# Fitting a nanobody to an acyl carrier protein

The target is acyl carrier protein from Rhizosolenia: MNESEIFEKVKKEICIQLPLNDPSKITRNSDYLNDLGADSLDVIELVMKFEYEFNMEINDRAASKIETVQDTIDYILKFQNKEILY

The starting binder is a nanobody: QVQLVESGGGLVQTGDSLRLSCAASGRTDNIDLMGWFRQAPGKERELVAAILVVDGRTYYADFAKGRFTISRDNAKNMLYLRMSSLKPEDTAVYYCAAVVKVVVDGRKKLYYYWGQGTQVTVSS

Predicted complex (target, then binder):
């Protein structure tokens, strides 16, 4: 799955979790808390949804480093590269 | 800086109930959310339940819905997880967690704090 496909899937999950009326406002640099209006519970639920959607595990240290949409994309790409090596 | 200490774990049988407790101390006034996570051998830590401090909204993982109840006593800085209808697949170390939200240079940032964990073992 390429980065653009990952971004579209991530954006879709964000729109489901957060009541955003305009998905075009979601950019790779959008910060969940500061730009998208997420609260602490929203961030936790989003991380759990990403784990399910991309069939991956996001440990607690990685979760604490995810602040923007690009952070999410970067982590998913890193995980998928490890899966290719196996 | 927040310190979390779990208790109430143990060995129980399938179908039993158990209540976990977590005592929070230190700088607890900035806690935004508290939750329970669990980790079975060879698996990553997974969310069980969480409660938002400001309004008491709760989240439950699918496996916990209908069987587990999270609650918080603000006056005592205590977090609870009541577990019922326990199954062998619930066997794990259960961790209390607290999320602190602070503002740094006008931007919100989250910090995560963890307890040492309490073992729950459910025999068949």
């Amino acid at each position: 799955m390429n980065e653009s496909e990952i971004f579209e899937k991530v954006k879709k999950e964000i729109c489901i979790q957060l009541p955003l009326n305009d998905p075009s406002k979601i950019t790779r640099n959008s910060d969940y808390l500061n730009d998208l209006g997420a609260d602490s519970l929203d961030v936790i639920e989003l991380v759990m949804k990403f784990e399910y959607e991309f069939n991956m595990e996001i440990n607690d240290r990685a979760a604490s480093k995810i602040e923007t949409v690009q952070d999410t994309i970067d982590y998913i790409l890193k995980f998928q590269n490890k899966e290719i090596l196996y | 800086q927040v310190q979390l200490v779990e208790s109430g774990g143990g060995l129980v049988q399938t179908g039993d109930s158990l209540r976990l407790s977590c005592a929070a101390s230190g700088r607890t006034d900035n806690i935004d959310l508290m939750g329970w996570f669990r980790q079975a051998p060879g698996k990553e830590r997974e969310l069980v339940a969480a409660i938002l401090v400001v309004d008491g909204r709760t989240y439950y993982a699918d496996f916990a819905k209908g069987r587990f109840t999270i609650s918080r006593d603000n006056a005592k800085n205590m977090l609870y997880l009541r577990m019922s209808s326990l199954k062998p697949e619930d066997t794990a170390v259960y961790y209390c967690a607290a999320v602190v939200k602070v503002v740094v240079d006008g931007r919100k940032k989250l910090y995560y704090y963890w307890g040492q964990g309490t073992q729950v073992t459910v025999s068949s």

The site centres on a target helix bearing Ser40 and the hydrophobic Leu41, Val43, Ile44 and Met48. Beside it lie a loop containing Asp31, Leu33, Asn34, Asp35 and Asp39, and a stretch from Asp60 to Glu67. Numbering is sequential along each chain and follows no antibody scheme.

All structures and binding effects here are computed rather than measured, and may be mistaken. Each nanobody mutant is made from and compared with the template, the best design so far.

## Around the central helix

Nanobody Tyr112, in CDR3, rests against target Ser64. What does Tyr112→His do? Predicted affinity holds about level, and the template stays. The nanobody shifts, with His112 meeting target Val43, Ile44 and Ala63 and making a backbone hydrogen bond to Ser64. Losses elsewhere, including the salt bridge from nanobody Arg45 to target Asp60, may offset these gains.

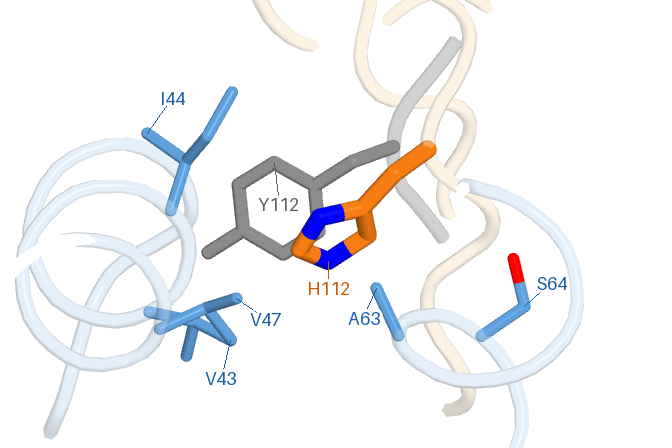
Tyr112→His near target Val43, Ile44, Val47, Ala63 and Ser64, with the old binder laid onto the new pose (old side chain gray, new orange, target blue). Each close-up shows one of several predicted models, with close polar atoms joined by dashes; only those that persist from model to model count as bonds in the text.

Nanobody Leu33 touches target Ser40, Leu41 and Ile44, Tyr59 touches target Leu41 and Glu45, and Arg107 pairs with target Asp31 and Asp35 while touching Asn34. What follows from Leu33→Phe, Tyr59→His and Arg107→Thr together? They are predicted to impair binding, and no reliable pose emerges. Removing a positive charge beside the aspartates could contribute, but the mutations cannot be separated.

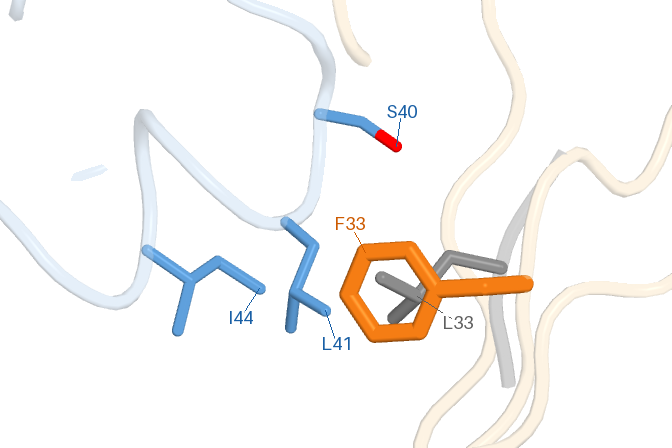
Leu33→Phe with target Ser40, Leu41 and Ile44.

Nanobody Lys108 lies against target Leu33 and Asn34, with a backbone hydrogen bond to the latter. Does Lys108→Arg matter? By the model, binding is about as likely as before, so lysine stays. Arginine adds hydrogen bonds to target Asn34 and the Leu33 backbone, but these may merely replace bonds to water, and nanobody Arg45 loses its salt bridge.

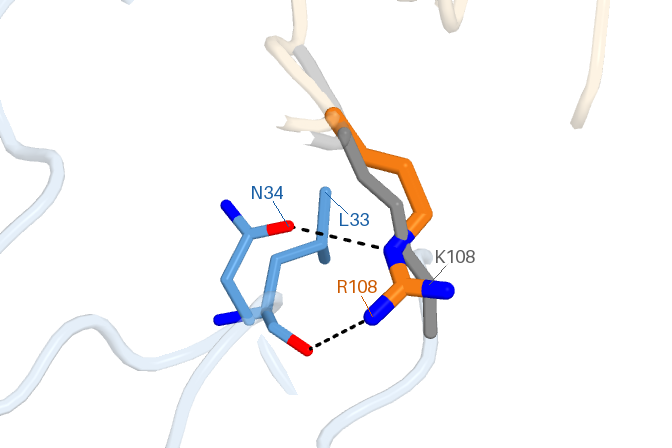
Lys108→Arg with target Leu33 and Asn34.

In CDR2, Leu52 only grazes target Asp39, Ser40 and Leu41. How does Leu52→Phe fare? Predicted affinity rises, and this mutant becomes the template. The ring settles against target Asp39 and Leu41, probably filling space that leucine leaves open. Elsewhere, nanobody Phe37 reaches target Ile44, and nanobody Glu44 no longer sits near the like charge of target Glu57, although the Arg45 salt bridge is lost.

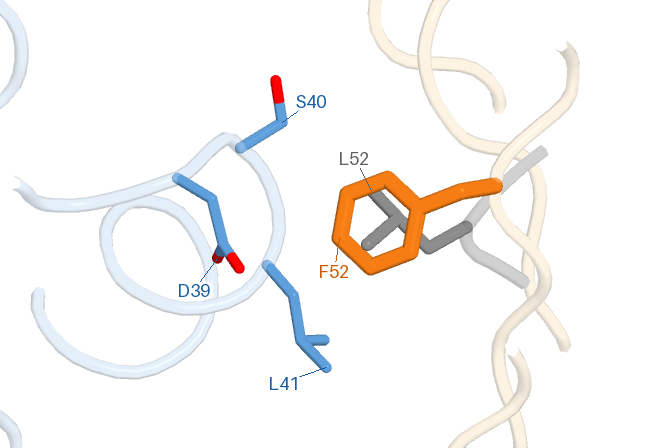
Leu52→Phe with target Asp39, Ser40 and Leu41.

Nanobody Asp32 hydrogen-bonds to target Ser40, Lys109 pairs with target Glu67, and Tyr112 now touches target Ile44, Ala63 and Ser64. What about Asp32→Gln, Lys109→Tyr and Tyr112→Pro? The mutant is far less likely to bind, by the model, which cannot place it with confidence. Lost polar pairings or a backbone distorted by proline could each be responsible.

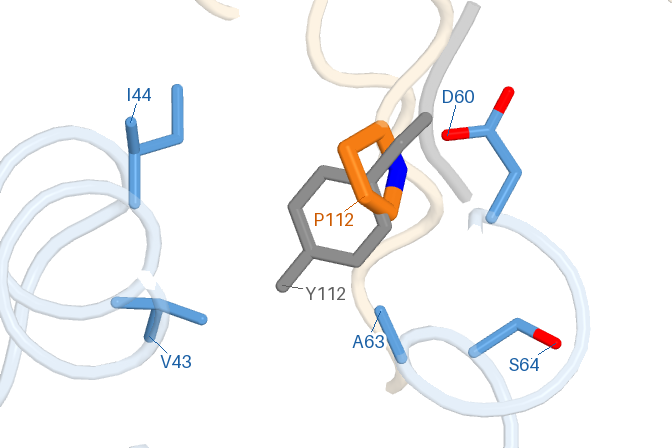
Tyr112→Pro with target Val43, Ile44, Asp60, Ala63 and Ser64.

Nanobody Tyr59 leans on target Leu41. What happens when Tyr59→Phe removes its hydroxyl? Predicted affinity hardly moves, and the template is kept. Phenylalanine holds the same contact, suggesting that the hydroxyl contributes little.

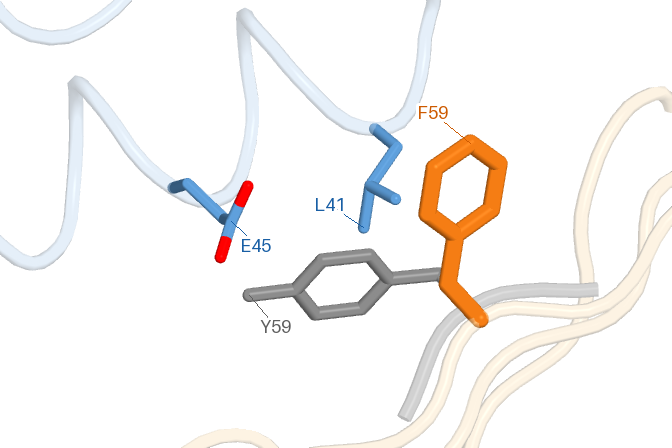
Tyr59→Phe with target Leu41 and Glu45.

In CDR1, Asp32 has its hydrogen bond to target Ser40. What does the similarly sized Asp32→Leu do? Predicted affinity falls steeply, leaving no trustworthy pose. Leucine's side chain cannot accept a hydrogen bond, so the serine hydroxyl probably loses an important partner.

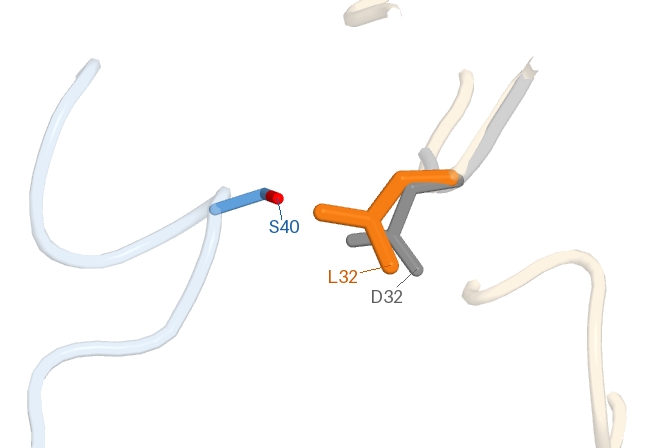
Asp32→Leu beside target Ser40, with the mutant laid onto the earlier design's pose.

## The CDR3 side of the interface

With Phe52 in place, nanobody Tyr112 contacts target Ile44, Ala63 and Ser64. How does Tyr112→His fare in this setting? It is predicted to improve binding and is carried forward. His112 lies against target Val43, Ile44 and Ala63, while nanobody Val99 gains target Ile44 and Trp114 gains target Met48. The smaller ring may let its neighbours close in. The same mutation was neutral in the starting design, so its value depends on its background.

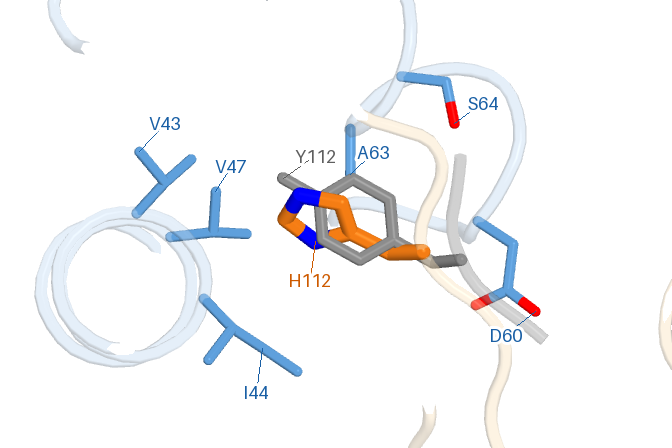
Tyr112→His with target Val43, Ile44, Val47, Asp60, Ala63 and Ser64.

Nanobody Leu110 sits against target Leu33 and Val43. What comes of Leu110→Tyr? The model makes binding less likely. Tyrosine keeps those contacts, reaches target Ile66 and hydrogen-bonds to its backbone, so the contacts do not explain the decline.

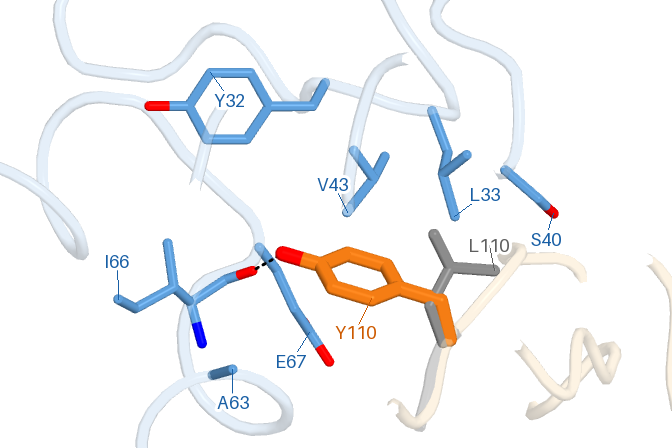
Leu110→Tyr with target Tyr32, Leu33, Ser40, Val43, Ala63, Ile66 and Glu67.

Nanobody Lys101 skims target Leu33 and Ser40, Lys109 pairs with target Glu67, and His112 covers target Val43, Ile44 and Ala63. What do Lys101→Leu, Lys109→Arg and His112→Asp do together? Predicted affinity falls. Leu101 remains peripheral and Arg109 keeps the salt bridge, while Asp112 trades the ring's packing for a hydrogen bond to target Ser64. That trade is a plausible cause, though it is not tested alone.

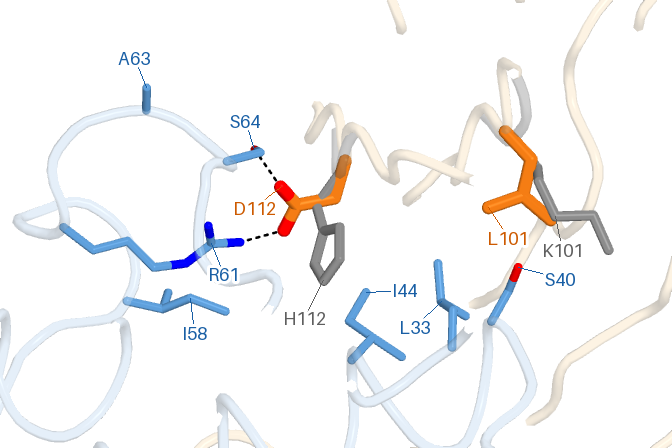
His112→Asp and Lys101→Leu with target Leu33, Ser40, Ile44, Ile58, Arg61, Ala63 and Ser64.

## The surroundings of target Leu41

Nanobody Ala50 touches target Leu41 with only a methyl group for a side chain. What is the effect of Ala50→Arg? It is predicted to impair binding severely, and the model finds no convincing pose. A long, charged side chain probably fits poorly against this leucine, even on an acidic target.

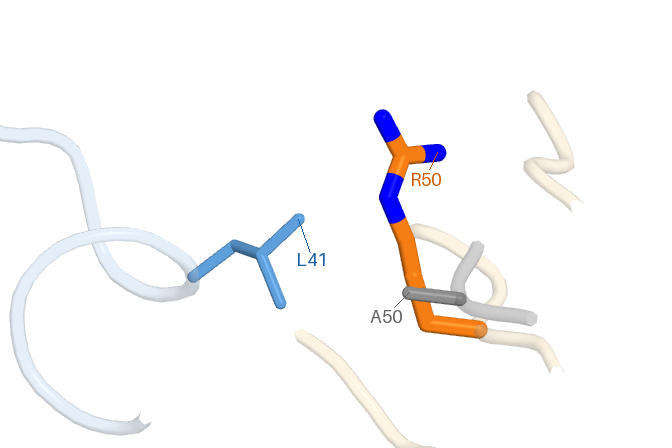
Ala50→Arg with target Leu41.

The nanobody's Leu33 lies on target Ser40 and Leu41. How does Leu33→Glu turn out? Binding becomes far less likely, by the model, with no dependable pose. Glutamate would put a charge against target Leu41 and near Asp39, which may both disrupt packing and cause repulsion.

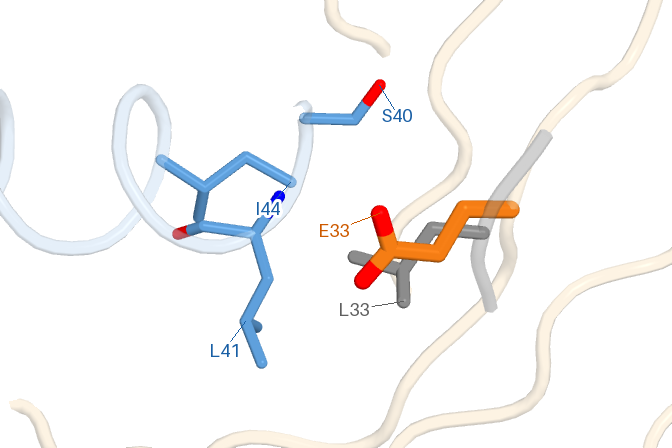
Leu33→Glu with target Ser40, Leu41 and Ile44.

Nanobody Tyr59 still rests on target Leu41. What does Tyr59→Leu change? Predicted affinity drops. In a shifted pose, Leu59 touches target Leu41, Ile44, Glu45 and Met48, but nanobody Phe37 loses target Ile44 and Met48. Since phenylalanine is tolerated at position 59, an aromatic ring there may help hold the nanobody's orientation.

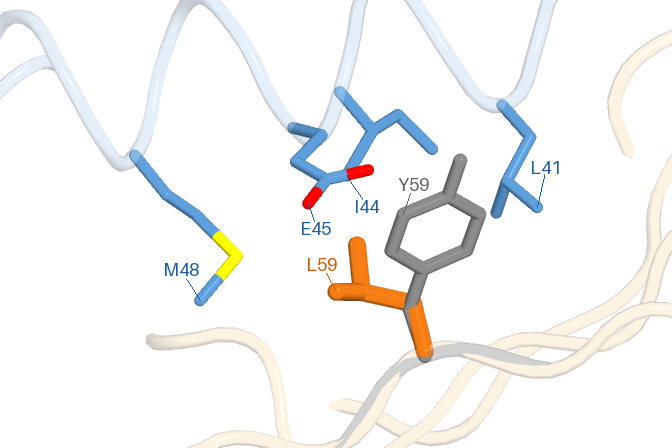
Tyr59→Leu with target Leu41, Ile44, Glu45 and Met48, the old binder laid onto the new pose.

## Across CDR2 and CDR3

Nanobody Arg57 now only brushes target Asp39, Val99 touches target Ser40 and Ile44, and Asp105 has no lasting target contact. What results from Arg57→Asn, Val99→Ala and Asp105→Gly? Predicted affinity rises, and all three enter the template. Ala99 scarcely reaches the target, and Asn57 and Gly105 make no stable contact with it. However, nanobody Arg107 regains target Asn34 and its salt bridge to Asp35, while Leu110 exchanges target Leu33 for Ser40. CDR3 may be settling more comfortably, but no single mutation can take the credit.

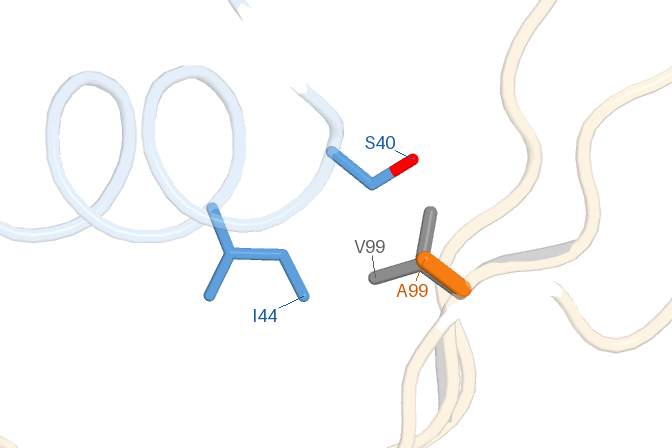
Val99→Ala with target Ser40 and Ile44.

Nanobody Ala99 grazes target Ser40 and Ile44, Arg107 engages target Asp31, Asn34 and Asp35, and Leu110 touches target Ser40 and Val43. Where do Ala99→Ser, Arg107→Pro and Leu110→Met lead? They are predicted to impair binding greatly. The pose shifts, Ser99 stays marginal and Met110 adds target Leu33, but the salt bridges from position 107 vanish, as does the backbone hydrogen bond between nanobody Trp114 and target Asp60. The lost charge pairing is a likely contributor.

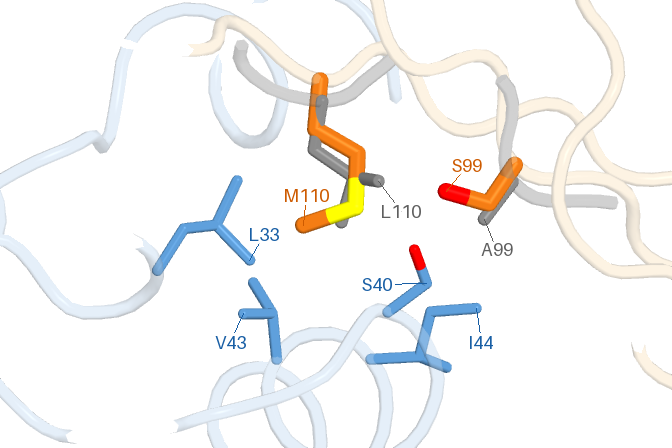
Leu110→Met and Ala99→Ser with target Leu33, Ser40, Val43 and Ile44.

Nanobody Ala50 touches target Leu41, whereas Asp55 and Val103 have no regular partner on the target. What do Ala50→Trp, Asp55→Ser and Val103→Ile bring? Predicted affinity falls sharply. Ser55 and Ile103 remain uninvolved, and Trp50 contacts target Leu41, but nanobody Tyr59 no longer does. Crowding at position 50 would fit both this result and the arginine mutant, though the other mutations may contribute.

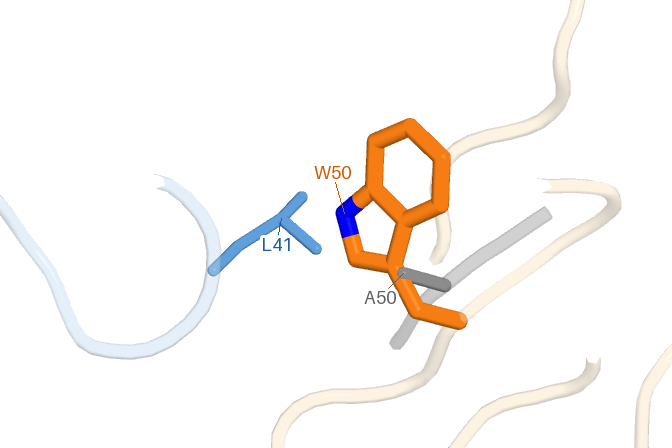
Ala50→Trp with target Leu41.

## The whole interface

The best design carries Leu52→Phe, Arg57→Asn, Val99→Ala, Asp105→Gly and Tyr112→His. By the model, it is far more likely to bind than the starting nanobody, and its interface is predicted with moderate confidence.

Its sequence is: QVQLVESGGGLVQTGDSLRLSCAASGRTDNIDLMGWFRQAPGKERELVAAIFVVDGNTYYADFAKGRFTISRDNAKNMLYLRMSSLKPEDTAVYYCAAAVKVVVGGRKKLYHYWGQGTQVTVSS

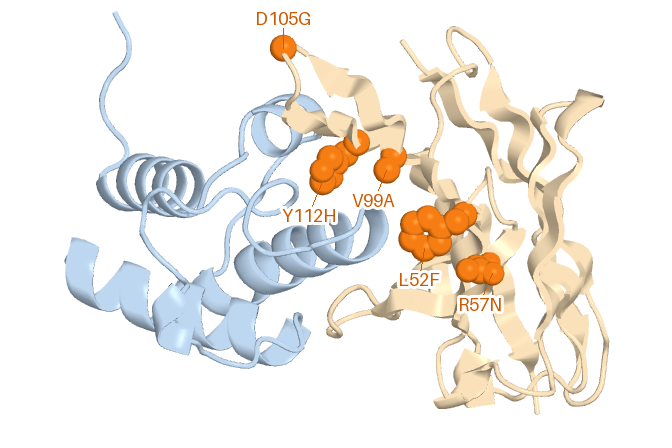
The final complex, with the target pale blue, the nanobody pale orange and side chains that differ from the start as orange spheres.

The predictions favor a hydrophobic cradle for target Leu41, formed by nanobody Leu33, Phe37, Leu47, a small Ala50 and an aromatic ring at 59, with Phe52 against nearby target Asp39. Further along, they favor a compact His112 against target Val43, Ile44 and Ala63, with nanobody Trp114 over target Ile44 and Met48. Polar partners border this core: nanobody Asp32 for target Ser40, Arg107 for target Asp31 and Asp35, and a positive side chain at 109 for target Glu67.

The predictions argue against charge or excess bulk beside target Leu41, leucine at nanobody positions 32 or 59, and tyrosine at 110. Mutants that remove Arg107 or put proline in CDR3 also fare poorly, though those changes appear only in combinations. Extra contacts at a mutated residue do not by themselves raise predicted affinity, so each mutation is best judged across the whole interface.